# Editing a nanobody against a Chitinimonas S5 alanine N-acetyltransferase

The surface this nanobody covers is mostly loop: a stretch near the target's N-terminus and an acidic turn further along, joined by part of a strand and the edges of helices. The target is the 30S ribosomal protein S5 alanine N-acetyltransferase from Chitinimonas, or possibly one domain of it.

Target sequence: MNSIIPLPYLTDGSLIIRLATSDDIPAILAFFTANREALGPVEPRRPDNFYTVSFWEMRIALNLSHYEQARNACLFVFEPNDQTVIGDINFTNISGYPHHGCTLGYALAQTQWGHGRMQRALQLAIPWIFATFNLHRVAANHLPDNERSARLLQKMGFQREGMARDYLLIDGFWRDHILTALTHSDWQARDHTAPLVHKQRGKH

Starting nanobody: DVQLQASGGGSVQAGGSLRLSCVASQNILRFIAMGWYRQVPGSQRERVALIHEDKAYYAGSVEGRFTISRDNAKNSIYLQMNNLKPEDSAVYYCRAFRRRHYWGQGTQVTVSS

This is the structural model for those sequences.
Amino acid sequence: MNSIIPLPYLTDGSLIIRLATSDDIPAILAFFTANREALGPVEPRRPDNFYTVSFWEMRIALNLSHYEQARNACLFVFEPNDQTVIGDINFTNISGYPHHGCTLGYALAQTQWGHGRMQRALQLAIPWIFATFNLHRVAANHLPDNERSARLLQKMGFQREGMARDYLLIDGFWRDHILTALTHSDWQARDHTAPLVHKQRGKH
Amino acid sequence: DVQLQASGGGSVQAGGSLRLSCVASQNILRFIAMGWYRQVPGSQRERVALIHEDKAYYAGSVEGRFTISRDNAKNSIYLQMNNLKPEDSAVYYCRAFRRRHYWGQGTQVTVSS
Repeated sequence: MNSIIPLPYLTDGSLIIRLATSDDIPAILAFFTANREALGPVEPRRPDNFYTVSFWEMRIALNLSHYEQARNACLFVFEPNDQTVIGDINFTNISGYPHHGCTLGYALAQTQWGHGRMQRALQLAIPWIFATFNLHRVAANHLPDNERSARLLQKMGFQREGMARDYLLIDGFWRDHILTALTHSDWQARDHTAPLVHKQRGKH
Repeated sequence: DVQLQASGGGSVQAGGSLRLSCVASQNILRFIAMGWYRQVPGSQRERVALIHEDKAYYAGSVEGRFTISRDNAKNSIYLQMNNLKPEDSAVYYCRAFRRRHYWGQGTQVTVSS
């Protein structure tokens, strides 16, 4: 597909979700630095140069390139000033026929927890990713003891599908993850090569 | 290479009105978002108004009093500011966004009580 994919700019007025630019590097570094201890036990180890300007110059360019290739949409969540980063939302492994799916990861600054901010952000981002990339399914996996993510994903309509054993190396241990997914009930094929699939609800 | 030129600031008494203008050097349809920000010395720049996909968003402190609009033919956005209060005194900046931030020069708004 050679169409230019529009750059995301998602907002309800209370927050903004978009790709970062080089101007955002100080805000990105501030976000990750301030949340280093809160996120470390629940995320894979970062490379040694993660907290540098040069790393983020390269990462931002790579994120844009992968977005233009329809492979990833790695976004940041901003306050209304469009200059303060409070979280990130990453759609990875975007693929078309026959999968029409991707994987969701996200994080929010600890100071923002308990105010419904990530729920509001996902309410903007998920319909957008479905429409923009013609996706049927979004997978989101979380640590079994991550109650905050479990409750949020359930509120967003994600359904548990199982458990991935030793899914990620986190804090020196291979950690199991609960597998969840959200499917797009109104999904329709946009070309004649995609098979028409009639979905029936499961018995569980 | 994008230039934004803001104008229309000035002094007015409380309850008065001002209209700010921002002219872009490029076709404004190429921008994802445009808006107005303001800054009081010693504070961070705050968003006053945003226009995106023909929808307008406002800071709570100005909602109902300020209106953002655009004129695509003139490559311009505007901020109509009514019922001005001393708290609205600030330097106002227009901003455009596509792949980076583009900022205009500030225009001073001073509201006397």

Structures and outcomes here are all computed, with each effect drawn from comparing predicted interfaces rather than from measurement. Numbering is sequential along each chain, not by an antibody scheme. Edits are always in the binder, and each mutant is built on the running best.

## A33G, H52N and Y57R

Binder A33 (CDR1) and H52 (CDR2) rest on target Y9, with H52 also hydrogen bonding to its backbone. Y57 (CDR2) covers target T11, D12 and G13. For this mutant, we'd expect binding to be much weaker than the starting design's.

No reliable pose emerges. Stripping away so much packing along one loop could be responsible, but the edits can't be separated.

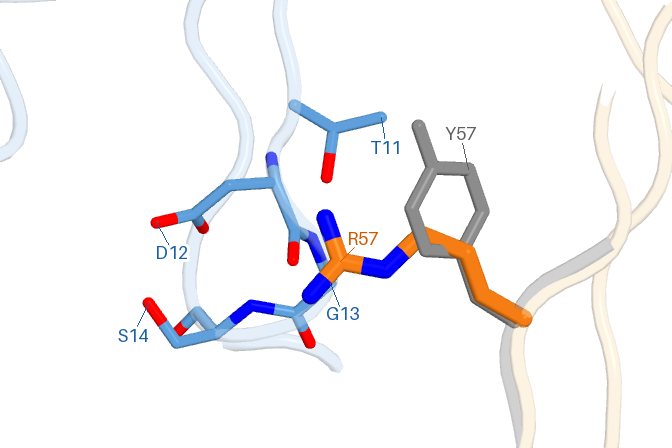
Y57R near target T11, D12, G13 and S14, overlaid on the earlier pose, with the old side chain gray, the new one orange and target residues blue. Throughout, dashed lines are the polar contacts of just the one model drawn; only those that persist from model to model count as bonds in the text.

## K55N and H101Q

K55 (CDR2) has no lasting target contact. H101 (CDR3) hydrogen bonds to target R18 and D24, and holds D23 through packing and a backbone hydrogen bond. As a result of these edits, predicted affinity rises, and both carry forward.

Q101 keeps the D23 contacts and bonds to target Q83 in place of R18 and D24, while binder R95 loses a hydrogen bond to target Y9. A flexible amide may suit this polar patch, though N55, still out of contact, could contribute indirectly.

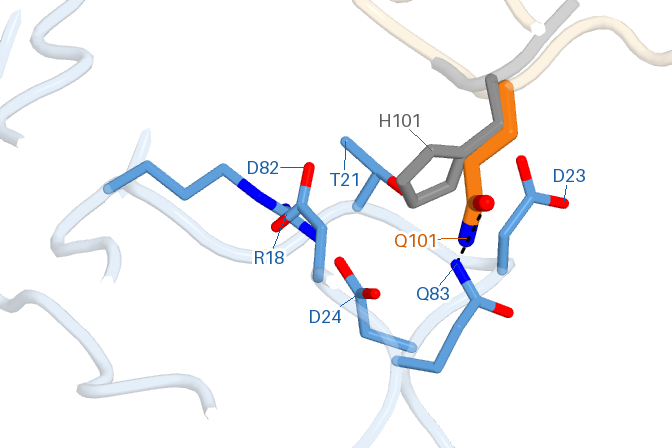
H101Q with target R18, T21, D23, D24, D82 and Q83.

## R99Y

R99 (CDR3) lies against target L7 and forms a salt bridge with E68. The R99Y edit severely compromises modelled affinity, so it is set aside.

The mutant has no dependable pose. Tyrosine cannot keep the salt bridge, and with these neighbours it may find nothing to compensate.

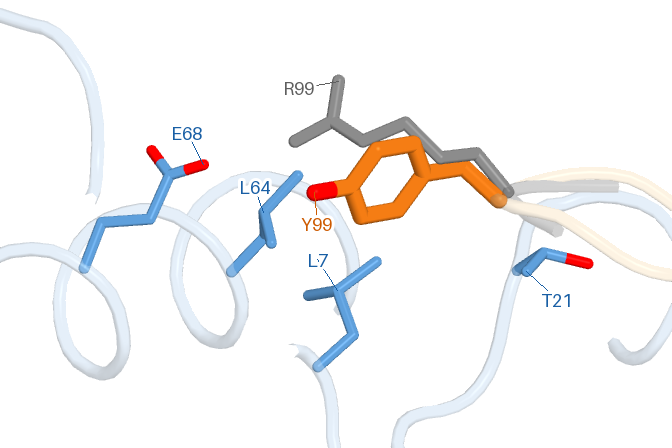
R99Y overlaid on the earlier pose, with target L7, T21, L64 and E68.

## L29S

L29 (CDR1) makes no consistent contact with the target. Following L29S, predicted binding drops sharply.

The binder's placement becomes uncertain, which the contacts don't explain. Leucine might help shape CDR1 from within.

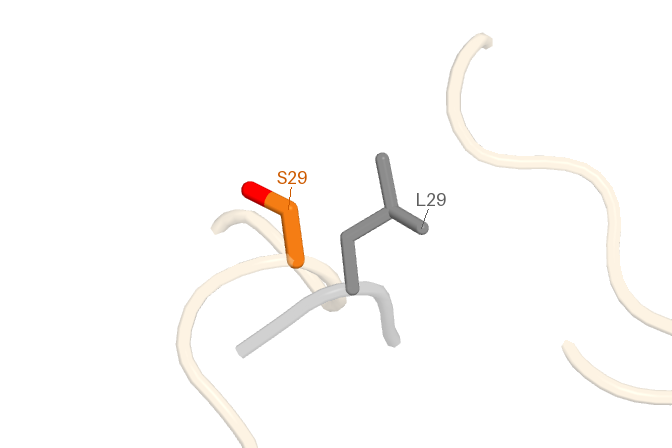
L29S, with no target residue near enough to draw.

## I32V, F97I and R99Y

I32 (CDR1) touches target L7 and Y9. In CDR3, F97 sits against target Y9, R18 and T21, and R99 meets L7 and E68. Against the running best, this mutant's predicted affinity is higher, and all three edits are kept.

V32 retains L7 and Y9, I97 keeps R18 and T21, and Y99 trades the salt bridge for hydrophobic packing on target L7 and L64. Binder R100 gains a salt bridge with target D23. In the framework, R47 takes over from Y37 against target N81 and loses its bond to the G13 backbone.

R99Y fares badly alone, so context matters. Smaller side chains at 32 and 97 may let CDR3 settle where the ring can reach the leucines.

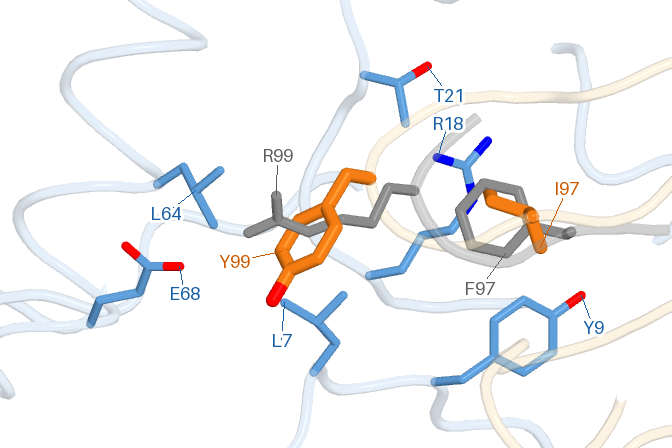
F97I and R99Y with target L7, Y9, R18, T21, L64 and E68.

## R98T

R98 (CDR3) only grazes target L7 and T21. For R98T, we'd expect far weaker binding than the running best's.

No convincing pose is found, and such faint contacts hardly account for that. Threonine's branch close to the backbone may disturb the loop.

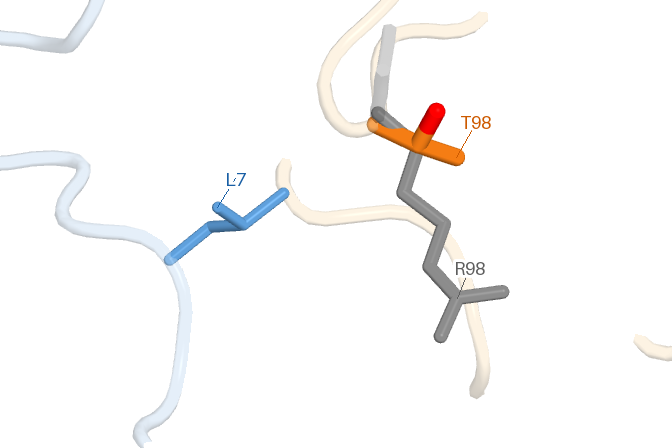
R98T overlaid on the earlier pose, beside target L7.

## V32W, R98M and R100K

V32 fits against target L7 and Y9, R98 brushes L7 and T21, and R100 (CDR3) pairs with D23. As a result of these edits, much of the predicted affinity is lost.

The model cannot place this mutant with confidence. Crowding by tryptophan is plausible, but either CDR3 edit could share the blame.

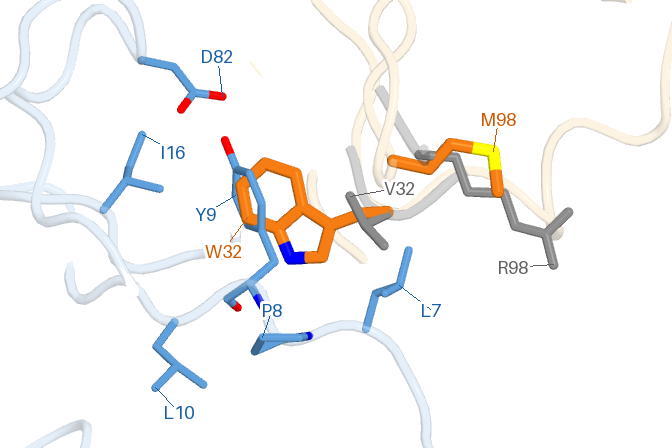
V32W and R98M overlaid on the earlier pose, with target L7, P8, Y9, L10, I16 and D82.

## R95Y

R95, at the base of CDR3, packs and forms a salt bridge with target D82, despite the like charge of target R18 nearby. The R95Y edit badly compromises computed affinity.

There is no trustworthy pose. Removing the repulsion from R18 apparently doesn't make up for losing the D82 pairing or fitting in a rigid ring.

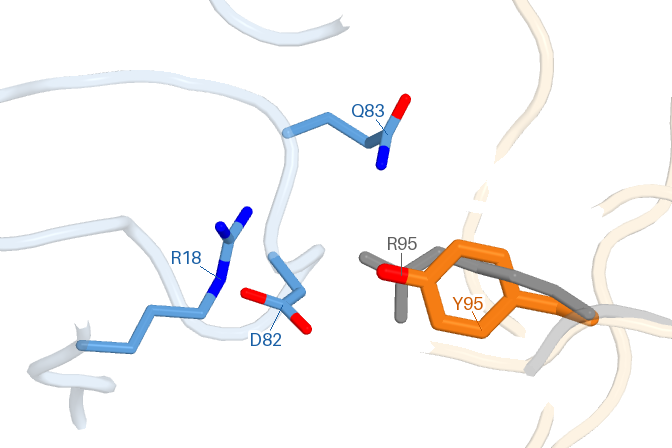
R95Y overlaid on the earlier pose, with target R18, D82 and Q83.

## H52N and R98N

H52 leans on target Y9, and R98 is at the fringe of L7 and T21. Following these edits, predicted binding is essentially unaltered, and the running best stays.

N52 only skims target Y9 and T11, while N98 stays as marginal as arginine. Binder R100 loses its salt bridge to target D23, and Q101 its backbone bond to the same residue. Neither H52 nor R98 looks indispensable, which suggests that R98T's trouble is more than lost charge.

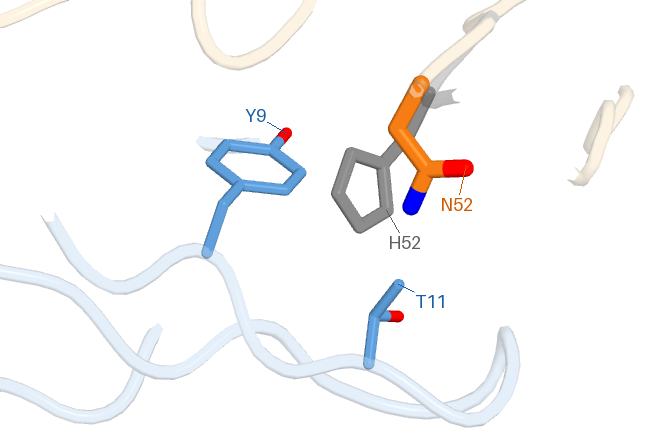
H52N with target Y9 and T11.

## A33Q

A33 puts its methyl group against target Y9. This mutant's predicted affinity is far lower than the running best's.

No clear pose results. There is probably too little room beside the ring for a long polar side chain.

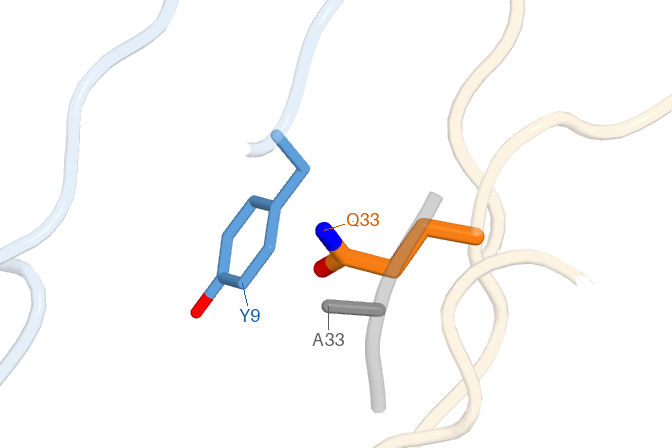
A33Q with target Y9.

## I97L

I97 contacts target R18 and T21. For I97L, we'd expect stronger binding than the running best's, and the edit carries forward.

L97 keeps R18 and exchanges T21 for Y9, while binder Q101 gives up a hydrogen bond to T21. Leucine branches further from the backbone, which likely lets it reach the aromatic ring without phenylalanine's bulk.

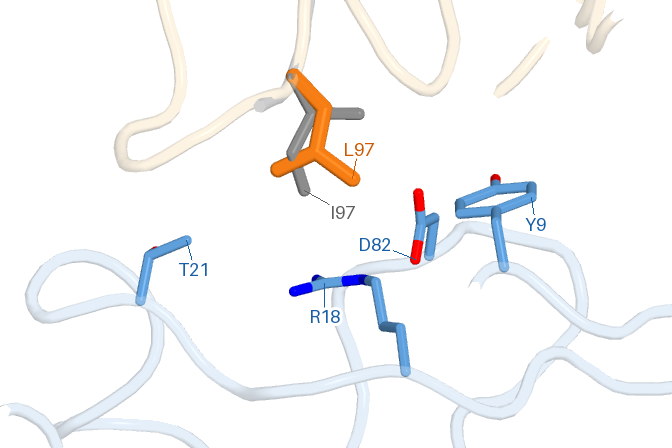
I97L with target Y9, R18, T21 and D82.

## A33R, L50F and H52M

A33, L50 (CDR2) and H52 all surround target Y9, and H52 bonds to its backbone. As a result of these edits, modelled affinity falls steeply.

The pose is unresolved. Larger residues at 33 and 50 may overfill the space around Y9, consistent with A33Q, though no edit is isolated here.

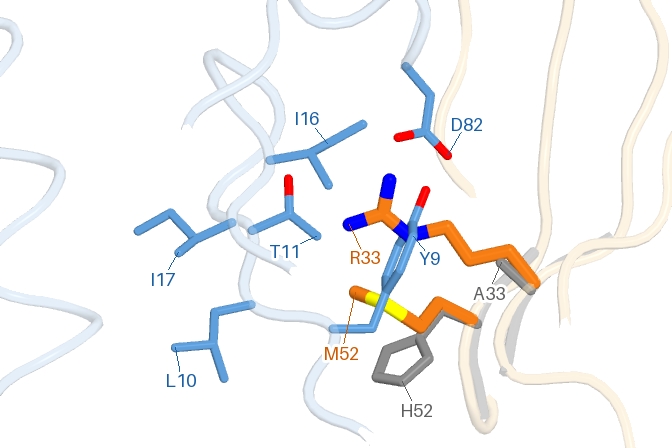
A33R and H52M overlaid on the earlier pose, with target Y9, L10, T11, I16, I17 and D82.

## Q101R

In the running best, Q101 holds target D23 by packing and a backbone bond, and hydrogen bonds to D24 and Q83. The Q101R edit greatly compromises predicted affinity.

No firm pose remains. Arginine looks attractive beside aspartates, but it may be too long, and it would add positive charge near target R18 and binder R95.

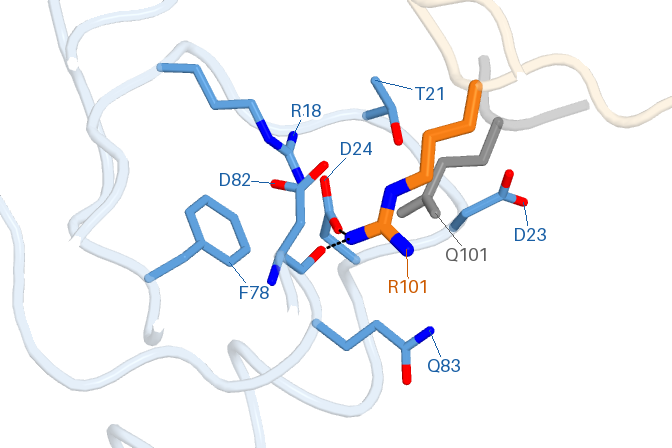
Q101R with target R18, T21, D23, D24, F78, D82 and Q83.

## V32M and Q101S

V32 rests on target L7 and Y9, while Q101 links D23, D24 and Q83. Following these edits, predicted binding is heavily reduced.

The pose shifts. M32 touches target L7, R18 and L19 but leaves Y9, and S101 bonds only to D23. Binder Y37 and R47 let go of their contacts at target P80 and N81, with R47 turning to Y9 and D82, and H52 bonds to the L7 backbone. Methionine may be too long or serine too short, and the new contacts apparently don't compensate.

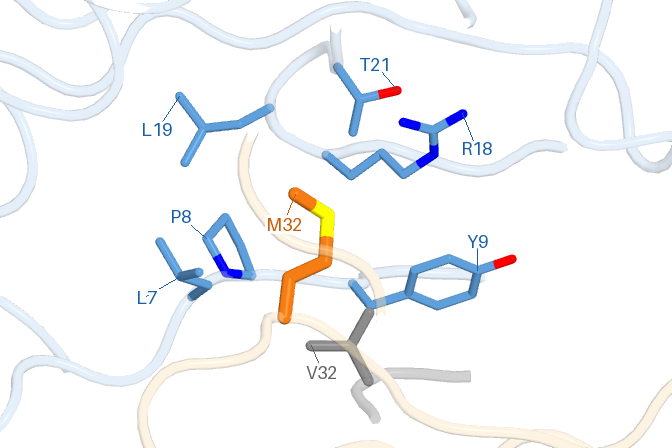
V32M with target L7, P8, Y9, R18, L19 and T21.

## V32I and R95Y

V32 touches target L7 and Y9, and R95 pairs with D82. Compared with the running best, this mutant has much lower predicted affinity.

It yields no credible pose. R95Y is the likelier cause, since it is damaging alone and the starting design accommodates I32.

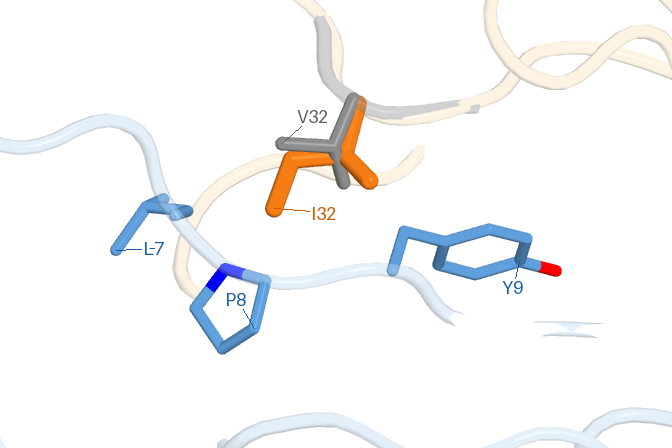
V32I overlaid on the earlier pose, with target L7, P8 and Y9.

## L50I, Y57K and R95P

L50 meets target Y9, Y57 lies along T11, D12 and G13, and R95 holds D82. For this mutant, we'd expect binding far weaker than the running best's.

The model settles on no pose. Proline removes the salt bridge and may distort the strand leading into CDR3, but the CDR2 edits could also hurt.

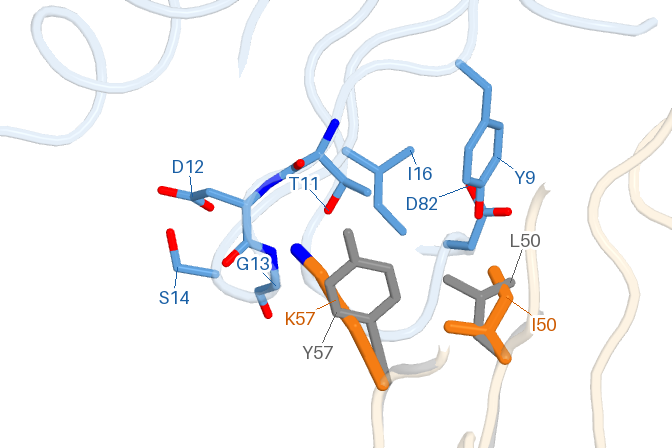
Y57K and L50I overlaid on the earlier pose, with target Y9, T11, D12, G13, S14, I16 and D82.

## The overall best

The best design is the I97L mutant, which differs from the start by I32V, K55N, F97L, R99Y and H101Q. It has a confidently modelled interface and is predicted to bind far better than the starting nanobody.

Final sequence: DVQLQASGGGSVQAGGSLRLSCVASQNILRFVAMGWYRQVPGSQRERVALIHEDNAYYAGSVEGRFTISRDNAKNSIYLQMNNLKPEDSAVYYCRALRYRQYWGQGTQVTVSS

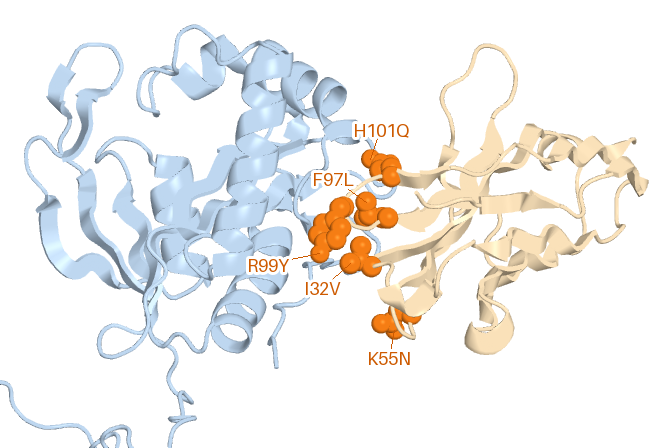
The final complex, with the target pale blue, the binder pale orange and side chains that differ from the start as orange spheres.

## What this target wants

The predictions favor a snug, mostly hydrophobic cradle for target Y9: binder V32, a small A33, L50, H52 and L97, with leucine preferred to isoleucine at 97. Binder Y99 covers target L7 and L64, but is favored only alongside the smaller residues at 32 and 97. Binder Y57 lies over target T11 to G13, and framework Y37 and R47 hold the loop at P80 and N81, though none of these is tested alone.

On the polar side, the predictions favor arginine at binder 95 for target D82 and a neutral glutamine at 101 for D23, D24 and Q83. Binder R100 adds contacts to target S22 and D23, although its salt bridge appears dispensable.

They argue against bulk at binder 32 and 33, replacing R95, arginine at 101 and threonine at 98. They also favor keeping L29, a reminder that a residue with no steady target contact isn't necessarily free to change.